# Fitting a helical minibinder to an Lrp/AsnC family regulator

A surface built from helices and loops poses a mixed chemical problem: a partner must cover hydrophobic side chains while replacing the water around charges and exposed backbone groups. This site, on an Lrp/AsnC family transcriptional regulator from a Candidatus Woesearchaeota archaeon, presented that problem to a 91-residue minibinder.

Target: MKFATKKDVLLMSFFRNNARENLTRISRITRIPVSTIFDKLRDYEKELVKKHTTLLDFRKLGFDIKVNVLYRISRDSREEFKNFVMMHENVNSIFKINNGFDFLVEAIFRDLNDYHKFNEQLEKFNIQVKQEMFILEDLKREGFLSDMNKTESLFVEE

Starting binder: HRKPYAEMSPRERREMREDLERRRDRAKERYEEYLRRYGGEDYNKEFYVEYLFDIYEELLEALDESDDPEEIDDLEKLFRRVADYIREVLR

The two are predicted to dock like this:
């Protein structure tokens, strides 16, 4: 498996915490030569990193509602629903899922009135099942592969 | 620059350092030209190239702080590889 070694998982933990981490600092902590770290960084950027972005606290921006919604959409509306939701300004994430549902959608709104308007826009689709889960608080986001001390079970020993 | 650092005169060591700085400056000029033509079109590439320049500065600092000739030789080689890679990314 590509990028599954102990060294790879260790280095990823640094970049998962700080995408612009100092290579000499990583080298001092891990005792991996800086040249090796650079070679790995280059490979990760080329083949593994999808995007560089920033996590935001949306409540501080006045977006008080975060909801995760499970949808099952009839076959005749499914693609249309997906495309509409994919492009919608309030949608933060969409996942294709299983177990009786087609999509899990995370959406963010200023208030419940805006959420109601979003739901009105979806009335044109044939939604068979809908299950809402309002997110009260983000307890952990992007924590996977982010702690060098907790990654030992995730790598393949070489 | 194939001569080991330990065999360089003080003058040759200064010239090596100045050459690394000139390489950085030329890469920055190339990136500024890239931005004039293509800026805003690929934000992930721009983020990454700017990080490579941070790495440049980091390597220059490490080279200045080292008193180990072998480490200095390794850092110089790495600096040049980073410079070459920036050019590759901007192609």
């Amino acid at each position: 498996m590509k990028f599954a070694t102990k060294k790879d998982v260790l280095l990823m933990s640094f970049f998962r915490n700080n995408a612009r981490e100092n290579l000499t600092r990583i080298s001092r902590i891990t005792r991996i030569p800086v040249s090796t770290i650079f070679d790995k960084l280059r490979d990760y950027e080329k083949e593994l990193v999808k995007k560089h972005t920033t996590l935001l606290d949306f409540r501080k921006l006045g977006f008080d509602i975060k909801v995760n919604v499970l949808y099952r959409i009839s076959r005749d509306s499914r693609e249309e629903f997906k495309n509409f939701v994919m492009m919608h300004e309030n949608v933060n994430s969409i996942f294709k899922i299983n177990n009786g549902f087609d999509f899990l959608v995370e959406a963010i709104f200023r208030d419940l009135n805006d959420y109601h308007k979003f739901n009105e826009q979806l009335e044109k689709f044939n939604i068979q099942v809908k299950q809402e889960m309002f997110i009260l608080e983000d307890l952990k986001r992007e924590g996977f592969l982010s702690d060098m001390n907790k990654t030992e079970s995730l790598f393949v020993e070489e | 620059h194939r001569k080991p650092y330990a065999e360089m005169s003080p003058r040759e060591r200064r010239e090596m350092r100045e050459d690394l700085e000139r390489r950085r400056d030329r890469a920055k000029e190339r990136y500024e030209e890239y931005l004039r033509r293509y800026g805003g079109e690929d934000y992930n590439k721009e983020f990454y190239v700017e990080y490579l320049f941070d790495i440049y500065e980091e390597l220059l600092e490490a080279l200045d702080e080292s008193d180990d000739p072998e480490e200095i030789d390794d850092l110089e080689k790495l600096f040049r590889r980073v410079a070459d890679y920036i050019r590759e990314v901007l192609r």

All structures and effects were computational predictions, with none confirmed by experiment. Each step mutated the binder and was compared with the current lead, initially the starting design, whose second and third helices faced the target.

## Step 1: Thr48, Asn54, Phe85

The binder received threonine in place of Tyr48, asparagine in place of Asp54 and phenylalanine in place of Tyr85. The originals had, respectively, touched target Glu45, paired with target Arg20 and covered target Phe38 and Arg42.

The modelled interface deteriorated. Thr48 hydrogen-bonded to target Glu45 and Phe85 widened its contacts, but neutral Asn54 lost the salt bridge, a plausible cause.

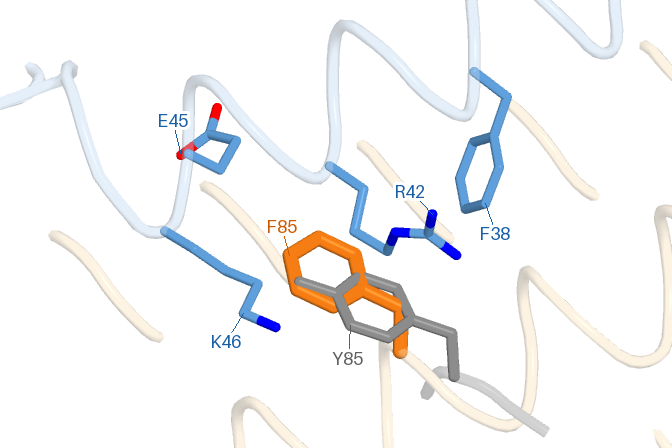
Phenylalanine (new, orange) in place of Tyr85 (old, gray), beside target Phe38, Arg42, Glu45 and Lys46 (blue). The close-ups each come from a single predicted structure, whose polar contacts are dashed; a bond that most other predictions lack is treated as absent in the text.

## Step 2: Gln48, Val55, Ile58

This step put glutamine in place of Tyr48, valine in place of Ile55 and isoleucine in place of Glu58. Tyr48 had touched target Glu45 and Ile55 target Leu23, while Glu58 had hydrogen-bonded to the target backbone at Leu23 and Thr24, and to the latter's hydroxyl.

The predicted effect was strongly negative, and no reliable pose emerged. A carboxylate suits the exposed amides at the start of a helix, so losing Glu58 may have mattered most.

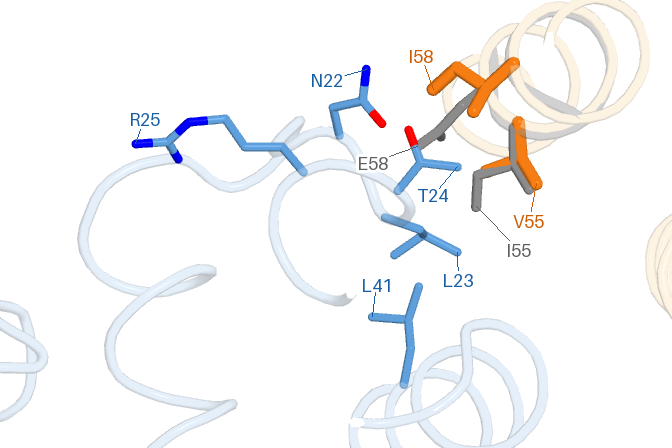
Isoleucine in place of Glu58 and valine in place of Ile55, near target Asn22, Leu23 and Thr24.

## Step 3: Asp44, Leu58, His78

Aspartate stood in place of Asn44, leucine in place of Glu58 and histidine in place of Leu78. Asn44 had hydrogen-bonded to the backbone of target His52, Glu58 had capped the target helix, and Leu78 had rested against target Val34, Ser35 and Phe38.

The modelled interface deteriorated sharply. The binder could not be placed with confidence, so contacts offered no explanation, although the capping carboxylate was again absent.

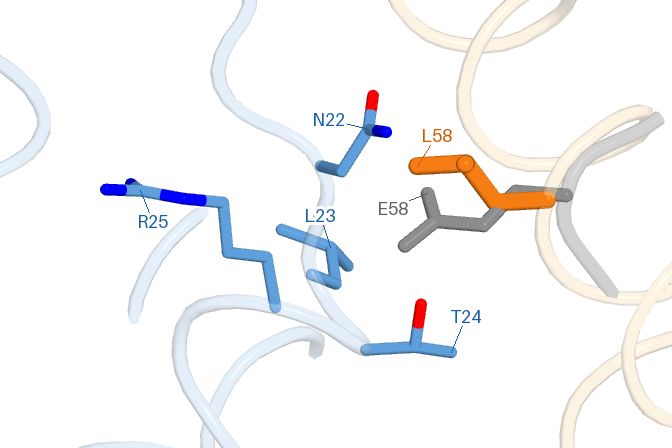
Leucine in place of Glu58, superimposed on the earlier pose near target Asn22, Leu23 and Thr24.

## Step 4: Gln44, Leu51, Gln59

The mutations were glutamine in place of both Asn44 and Leu59, and leucine in place of Tyr51. Asn44 had met target Lys51 and His52, and Leu59 had grazed target Val34. Tyr51 had spanned target Arg20, Glu21 and Leu41, hydrogen-bonding to the Glu21 backbone.

A large negative effect was predicted. Gln44 kept the backbone bond and Gln59 bonded to target Thr24, but Glu58 lost its own bonds to that threonine, and Leu51 reached only target Arg20. Both losses probably contributed.

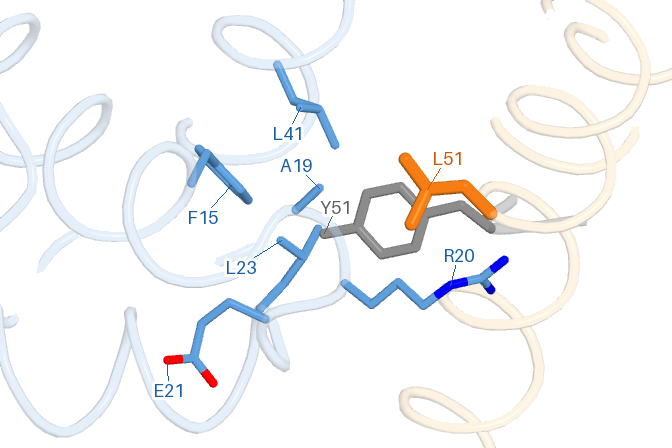
Leucine in place of Tyr51, near target Arg20, Glu21 and Leu41.

## Step 5: Leu47, Val51, Phe78

This variant carried leucine in place of Phe47, valine in place of Tyr51 and phenylalanine in place of Leu78. Phe47 had covered target Ala19, Arg20 and His52, Tyr51 had reached target Glu21 and Leu41, and Leu78 had adjoined target Phe38.

The modelled interface deteriorated severely, leaving no trustworthy pose. Removing two rings and adding bulk elsewhere may have spoiled the fit.

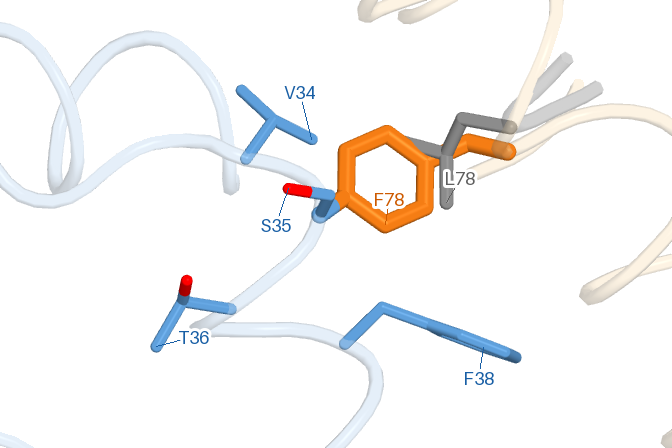
Phenylalanine in place of Leu78, near target Val34, Ser35 and Phe38.

## Step 6: Lys47, Ala50, Ala85

Lysine went in place of Phe47, and alanine in place of both Glu50 and Tyr85. Phe47 and the Glu50 backbone had engaged target Arg20, while Tyr85 had covered target Phe38 and Arg42.

The predicted effect was negative. Lys47 touched only target His52, and Ala85 only target Arg42. New contacts elsewhere apparently did not offset the lost aromatic packing and hydrogen bond.

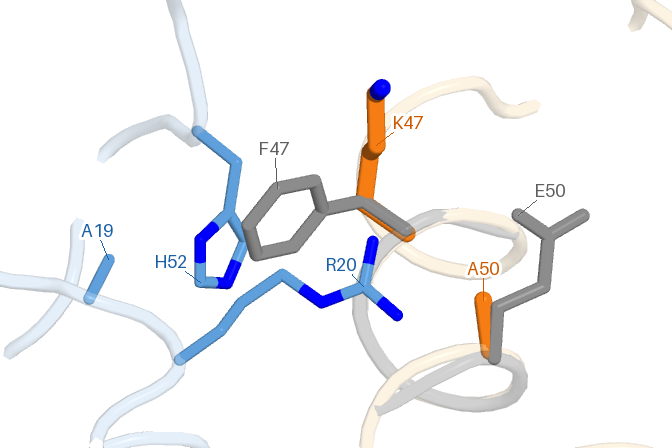
Lysine in place of Phe47 and alanine in place of Glu50, near target Ala19, Arg20 and His52.

## Step 7: Phe48, Tyr52, Ala78

The binder received phenylalanine in place of Tyr48, tyrosine in place of Leu52 and alanine in place of Leu78. Tyr48 had touched target Glu45, and both leucines had met target Phe38, Leu52 only faintly.

The modelled interface held about level, and the current lead stayed. Phe48 additionally reached target Val49 and His52. Tyr52 settled against target Phe38 as Ala78 withdrew from it, perhaps an even exchange.

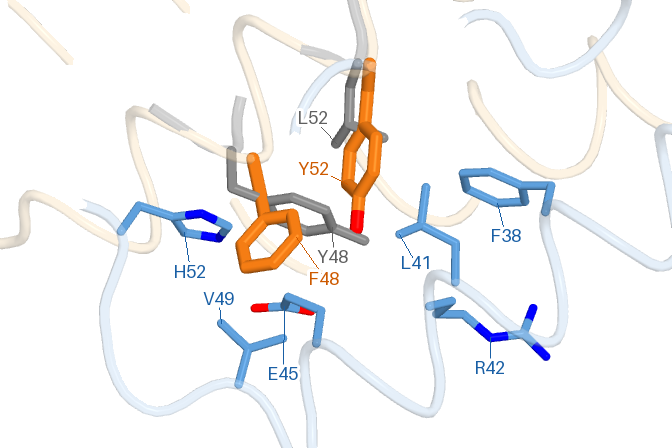
Phenylalanine in place of Tyr48 and tyrosine in place of Leu52, near target Phe38, Glu45, Val49 and His52.

## Step 8: Gln44, Trp47, Ser50

This step put glutamine in place of Asn44, tryptophan in place of Phe47 and serine in place of Glu50. Together, the originals had contacted the target loops at Ala19, Arg20, Lys51 and His52.

The modelled interface improved, and this variant became the current lead. Gln44 added packing against target His52, while the Trp47 backbone and Ser50 both hydrogen-bonded to target Arg20. Fuller engagement of the loops probably helped, though no single mutation could be credited.

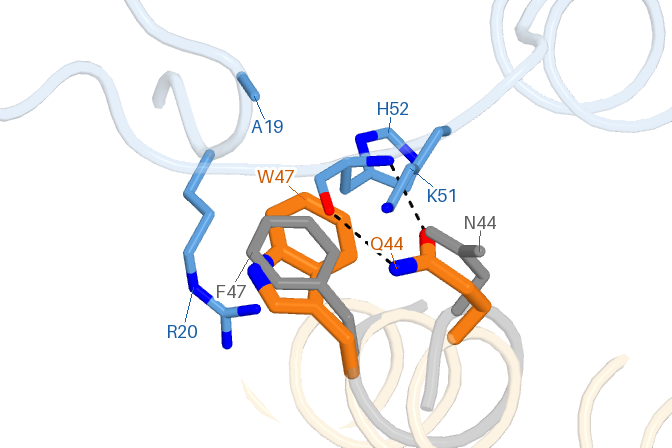
Tryptophan in place of Phe47 and glutamine in place of Asn44, near target Ala19, Arg20, Lys51 and His52.

## Step 9: Arg28, Phe56, Val78

Arginine stood in place of Lys28, phenylalanine in place of Tyr56 and valine in place of Leu78. Only Leu78 had made steady contact, with target Val34, Ser35 and Phe38.

The predicted effect was positive, and all three were carried forward. Val78 kept those contacts, and binder Asp74 gained hydrogen bonds to the backbone of target Val34 and Ser35 and to the serine hydroxyl. The shorter valine may have let it approach, although indirect effects of the other mutations remained possible.

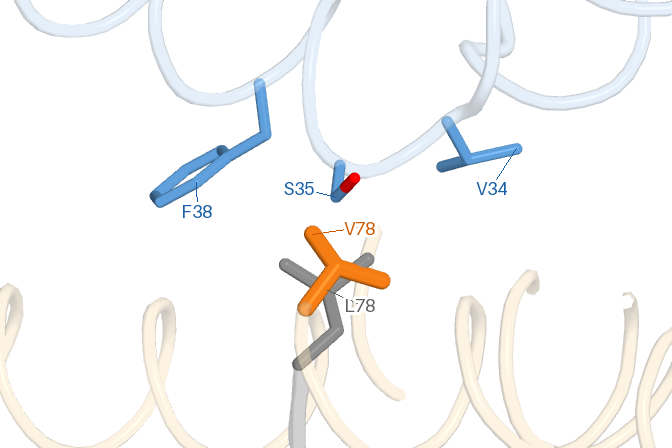
Valine in place of Leu78, near target Val34, Ser35 and Phe38.

## Step 10: Val51, Tyr58, Ile78

The mutations were valine in place of Tyr51, tyrosine in place of Glu58 and isoleucine in place of Val78. Tyr51 and Glu58 had hydrogen-bonded to the target backbone, and Val78 had touched target Val34, Ser35 and Phe38.

The modelled interface deteriorated greatly. Val51 touched only target Arg20, Tyr58 bonded to that residue's backbone instead of capping the helix, and Ile78 missed target Phe38. Binder Asp74 also lost its backbone bonds, suggesting widespread disruption.

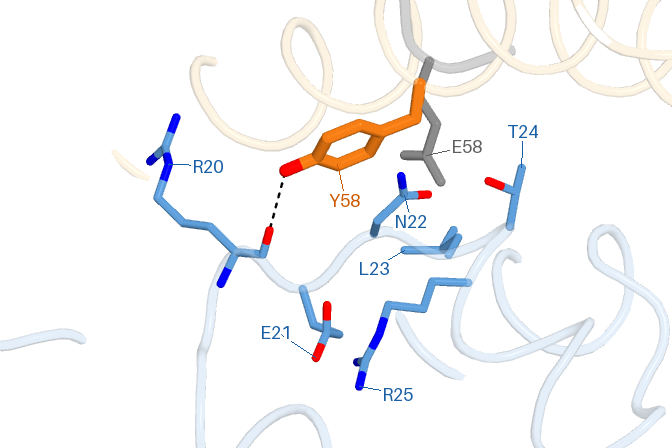
Tyrosine in place of Glu58, beside target Arg20 through Arg25.

## Step 11: Gly44, Ile52, Leu55

This variant carried glycine in place of Gln44, isoleucine in place of Leu52 and leucine in place of Ile55. Gln44 had engaged target Lys51 and His52, Leu52 now rested on target Phe38, and Ile55 on target Leu23.

A negative effect was predicted. Leu55 picked up the contact with target Phe38 that Ile52 lost, but Gly44 made no lasting contact, which seemed the likelier cost.

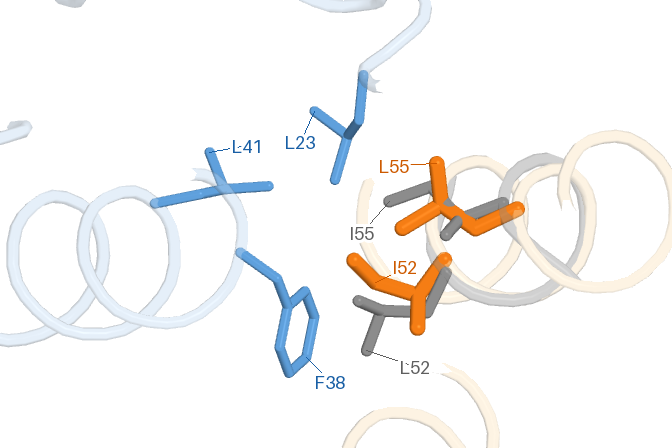
Leucine in place of Ile55 and isoleucine in place of Leu52, near target Leu23, Phe38 and Leu41.

## Step 12: Met58, Val74, Leu77

Methionine went in place of Glu58, valine in place of Asp74 and leucine in place of Lys77. Each acid had capped a target helix, while Lys77 had brushed target Ser35.

The predicted effect was heavily negative. Met58 touched only target Asn22, Val74 scarcely reached target Ser35, and Leu77 made no steady contact. Nonpolar side chains presumably could not replace the carboxylates' hydrogen bonds.

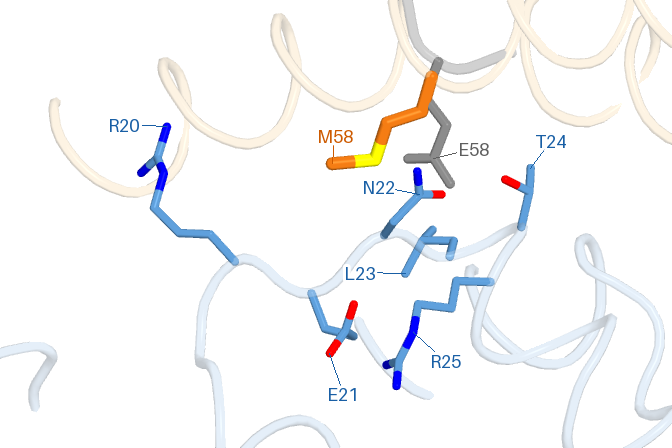
Methionine in place of Glu58, near target Asn22, Leu23 and Thr24.

## Step 13: Pro43, Ser81, Ile82

The binder received proline in place of Tyr43, serine in place of Arg81 and isoleucine in place of Val82. Tyr43 had lacked steady contact. The others had touched target Phe38, with Arg81 also forming a salt bridge to target Asp39.

The modelled interface improved, making this the current lead. The salt bridge vanished, but Ile82 stayed on target Phe38, and binder Leu59, Asp74 and Lys77 gained packing on target Val34, Pro33 and Ser35, respectively. A snugger fit may have outweighed the lost ion pair.

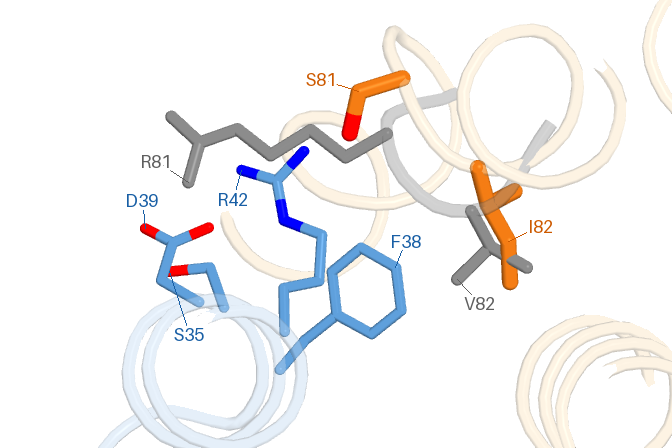
Serine in place of Arg81 and isoleucine in place of Val82, near target Phe38, Asp39 and Arg42.

## Step 14: Asn54, Val55, Lys82

This step put asparagine in place of Asp54, valine in place of Ile55 and lysine in place of Ile82. Their respective target partners had been Arg20, Leu23 and Phe38.

The modelled interface deteriorated steeply, with no dependable pose. Removing a salt bridge and setting a charge against a hydrophobic patch were both plausible causes.

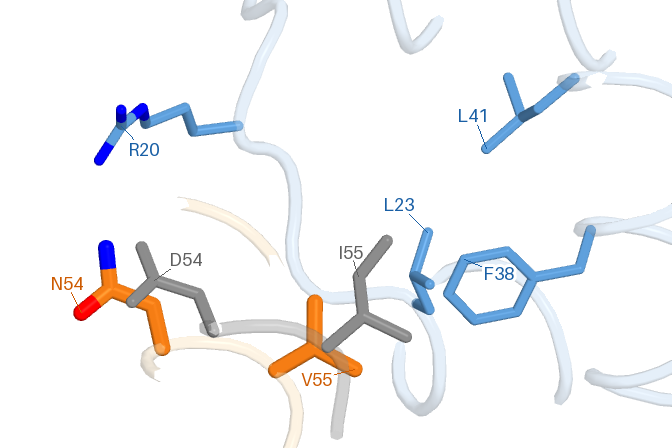
Valine in place of Ile55 and asparagine in place of Asp54, near target Arg20, Leu23 and Phe38.

## Step 15: Ile51, Met58, Val75

Isoleucine stood in place of Tyr51, methionine in place of Glu58 and valine in place of Leu75. Between them, Tyr51 and Glu58 had bonded to the target backbone at Glu21, Leu23 and Thr24, while Leu75 had touched target Val34.

The predicted effect was strongly negative. Ile51 retained only target Arg20, Met58 only target Asn22, and Val75 made glancing contact. Lost backbone hydrogen bonds were again the likely reason.

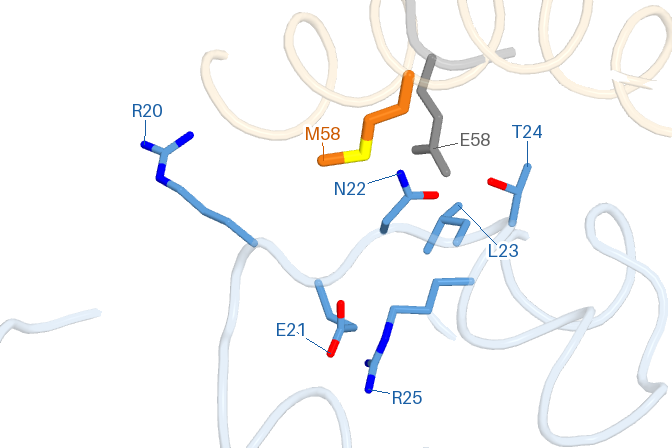
Methionine in place of Glu58, beside target Arg20 through Arg25.

## Step 16: Leu44, Met81, Val82

The mutations were leucine in place of Gln44, methionine in place of Ser81 and valine in place of Ile82. Gln44 had engaged target Lys51 and His52, and the others had met target Phe38, Ser81 only lightly.

The modelled interface deteriorated. Met81 and Val82 both lay against target Phe38, but Leu44 lost hold of the loop, probably because its side chain could not hydrogen-bond.

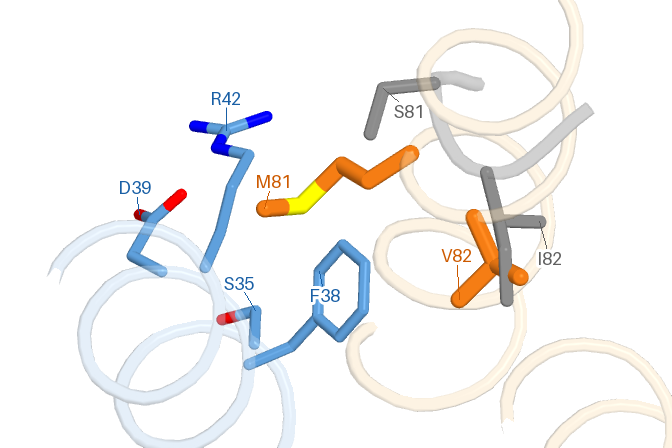
Methionine in place of Ser81 and valine in place of Ile82, near target Phe38, Asp39 and Arg42.

## The resulting binder and the site's preferences

The best design came from step 13 and combined the mutations of steps 8, 9 and 13. Its modelled interface was confidently placed and greatly improved over the start.

Final binder: HRKPYAEMSPRERREMREDLERRRDRARERYEEYLRRYGGEDPQKEWYVSYLFDIFEELLEALDESDDPEEIDDLEKVFRSIADYIREVLR

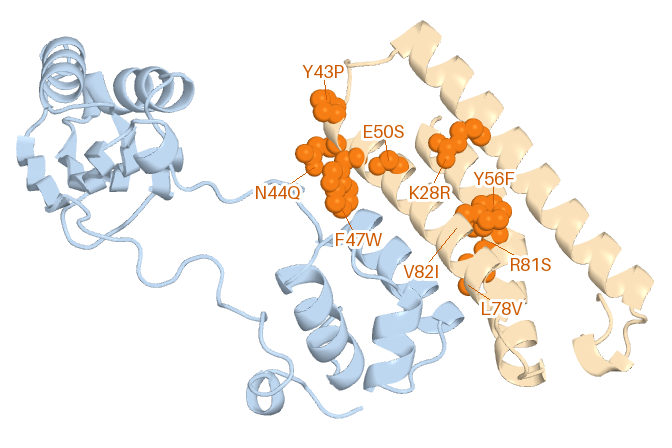
The final complex, with the target pale blue, the binder pale orange and side chains that differ from the start as orange spheres.

Because mutations came in groups, preferences at single positions remained inferences. Above all, the predictions favored binder side chains that hydrogen-bonded to exposed target backbone: Glu58 and Asp74 at the starts of two target helices, Tyr51 at target Glu21, and an amide such as Gln44 at target His52. Around target Arg20, they favored a binder with an aromatic ring at 47, serine at 50 and an acid at 54. Along target Leu23, Val34 and Phe38, they favored hydrophobic cover from binder Ile55, a compact Val78, Ile82 and Tyr85, while the salt bridge to target Asp39 appeared dispensable.

The predictions argued most strongly against replacing binder Glu58 with hydrophobic or aromatic residues, or Tyr51 with aliphatic ones, since every such variant deteriorated sharply. They also disfavored variants with glycine or leucine at binder position 44, asparagine at 54, a ring at 78, or lysine at 47 or 82.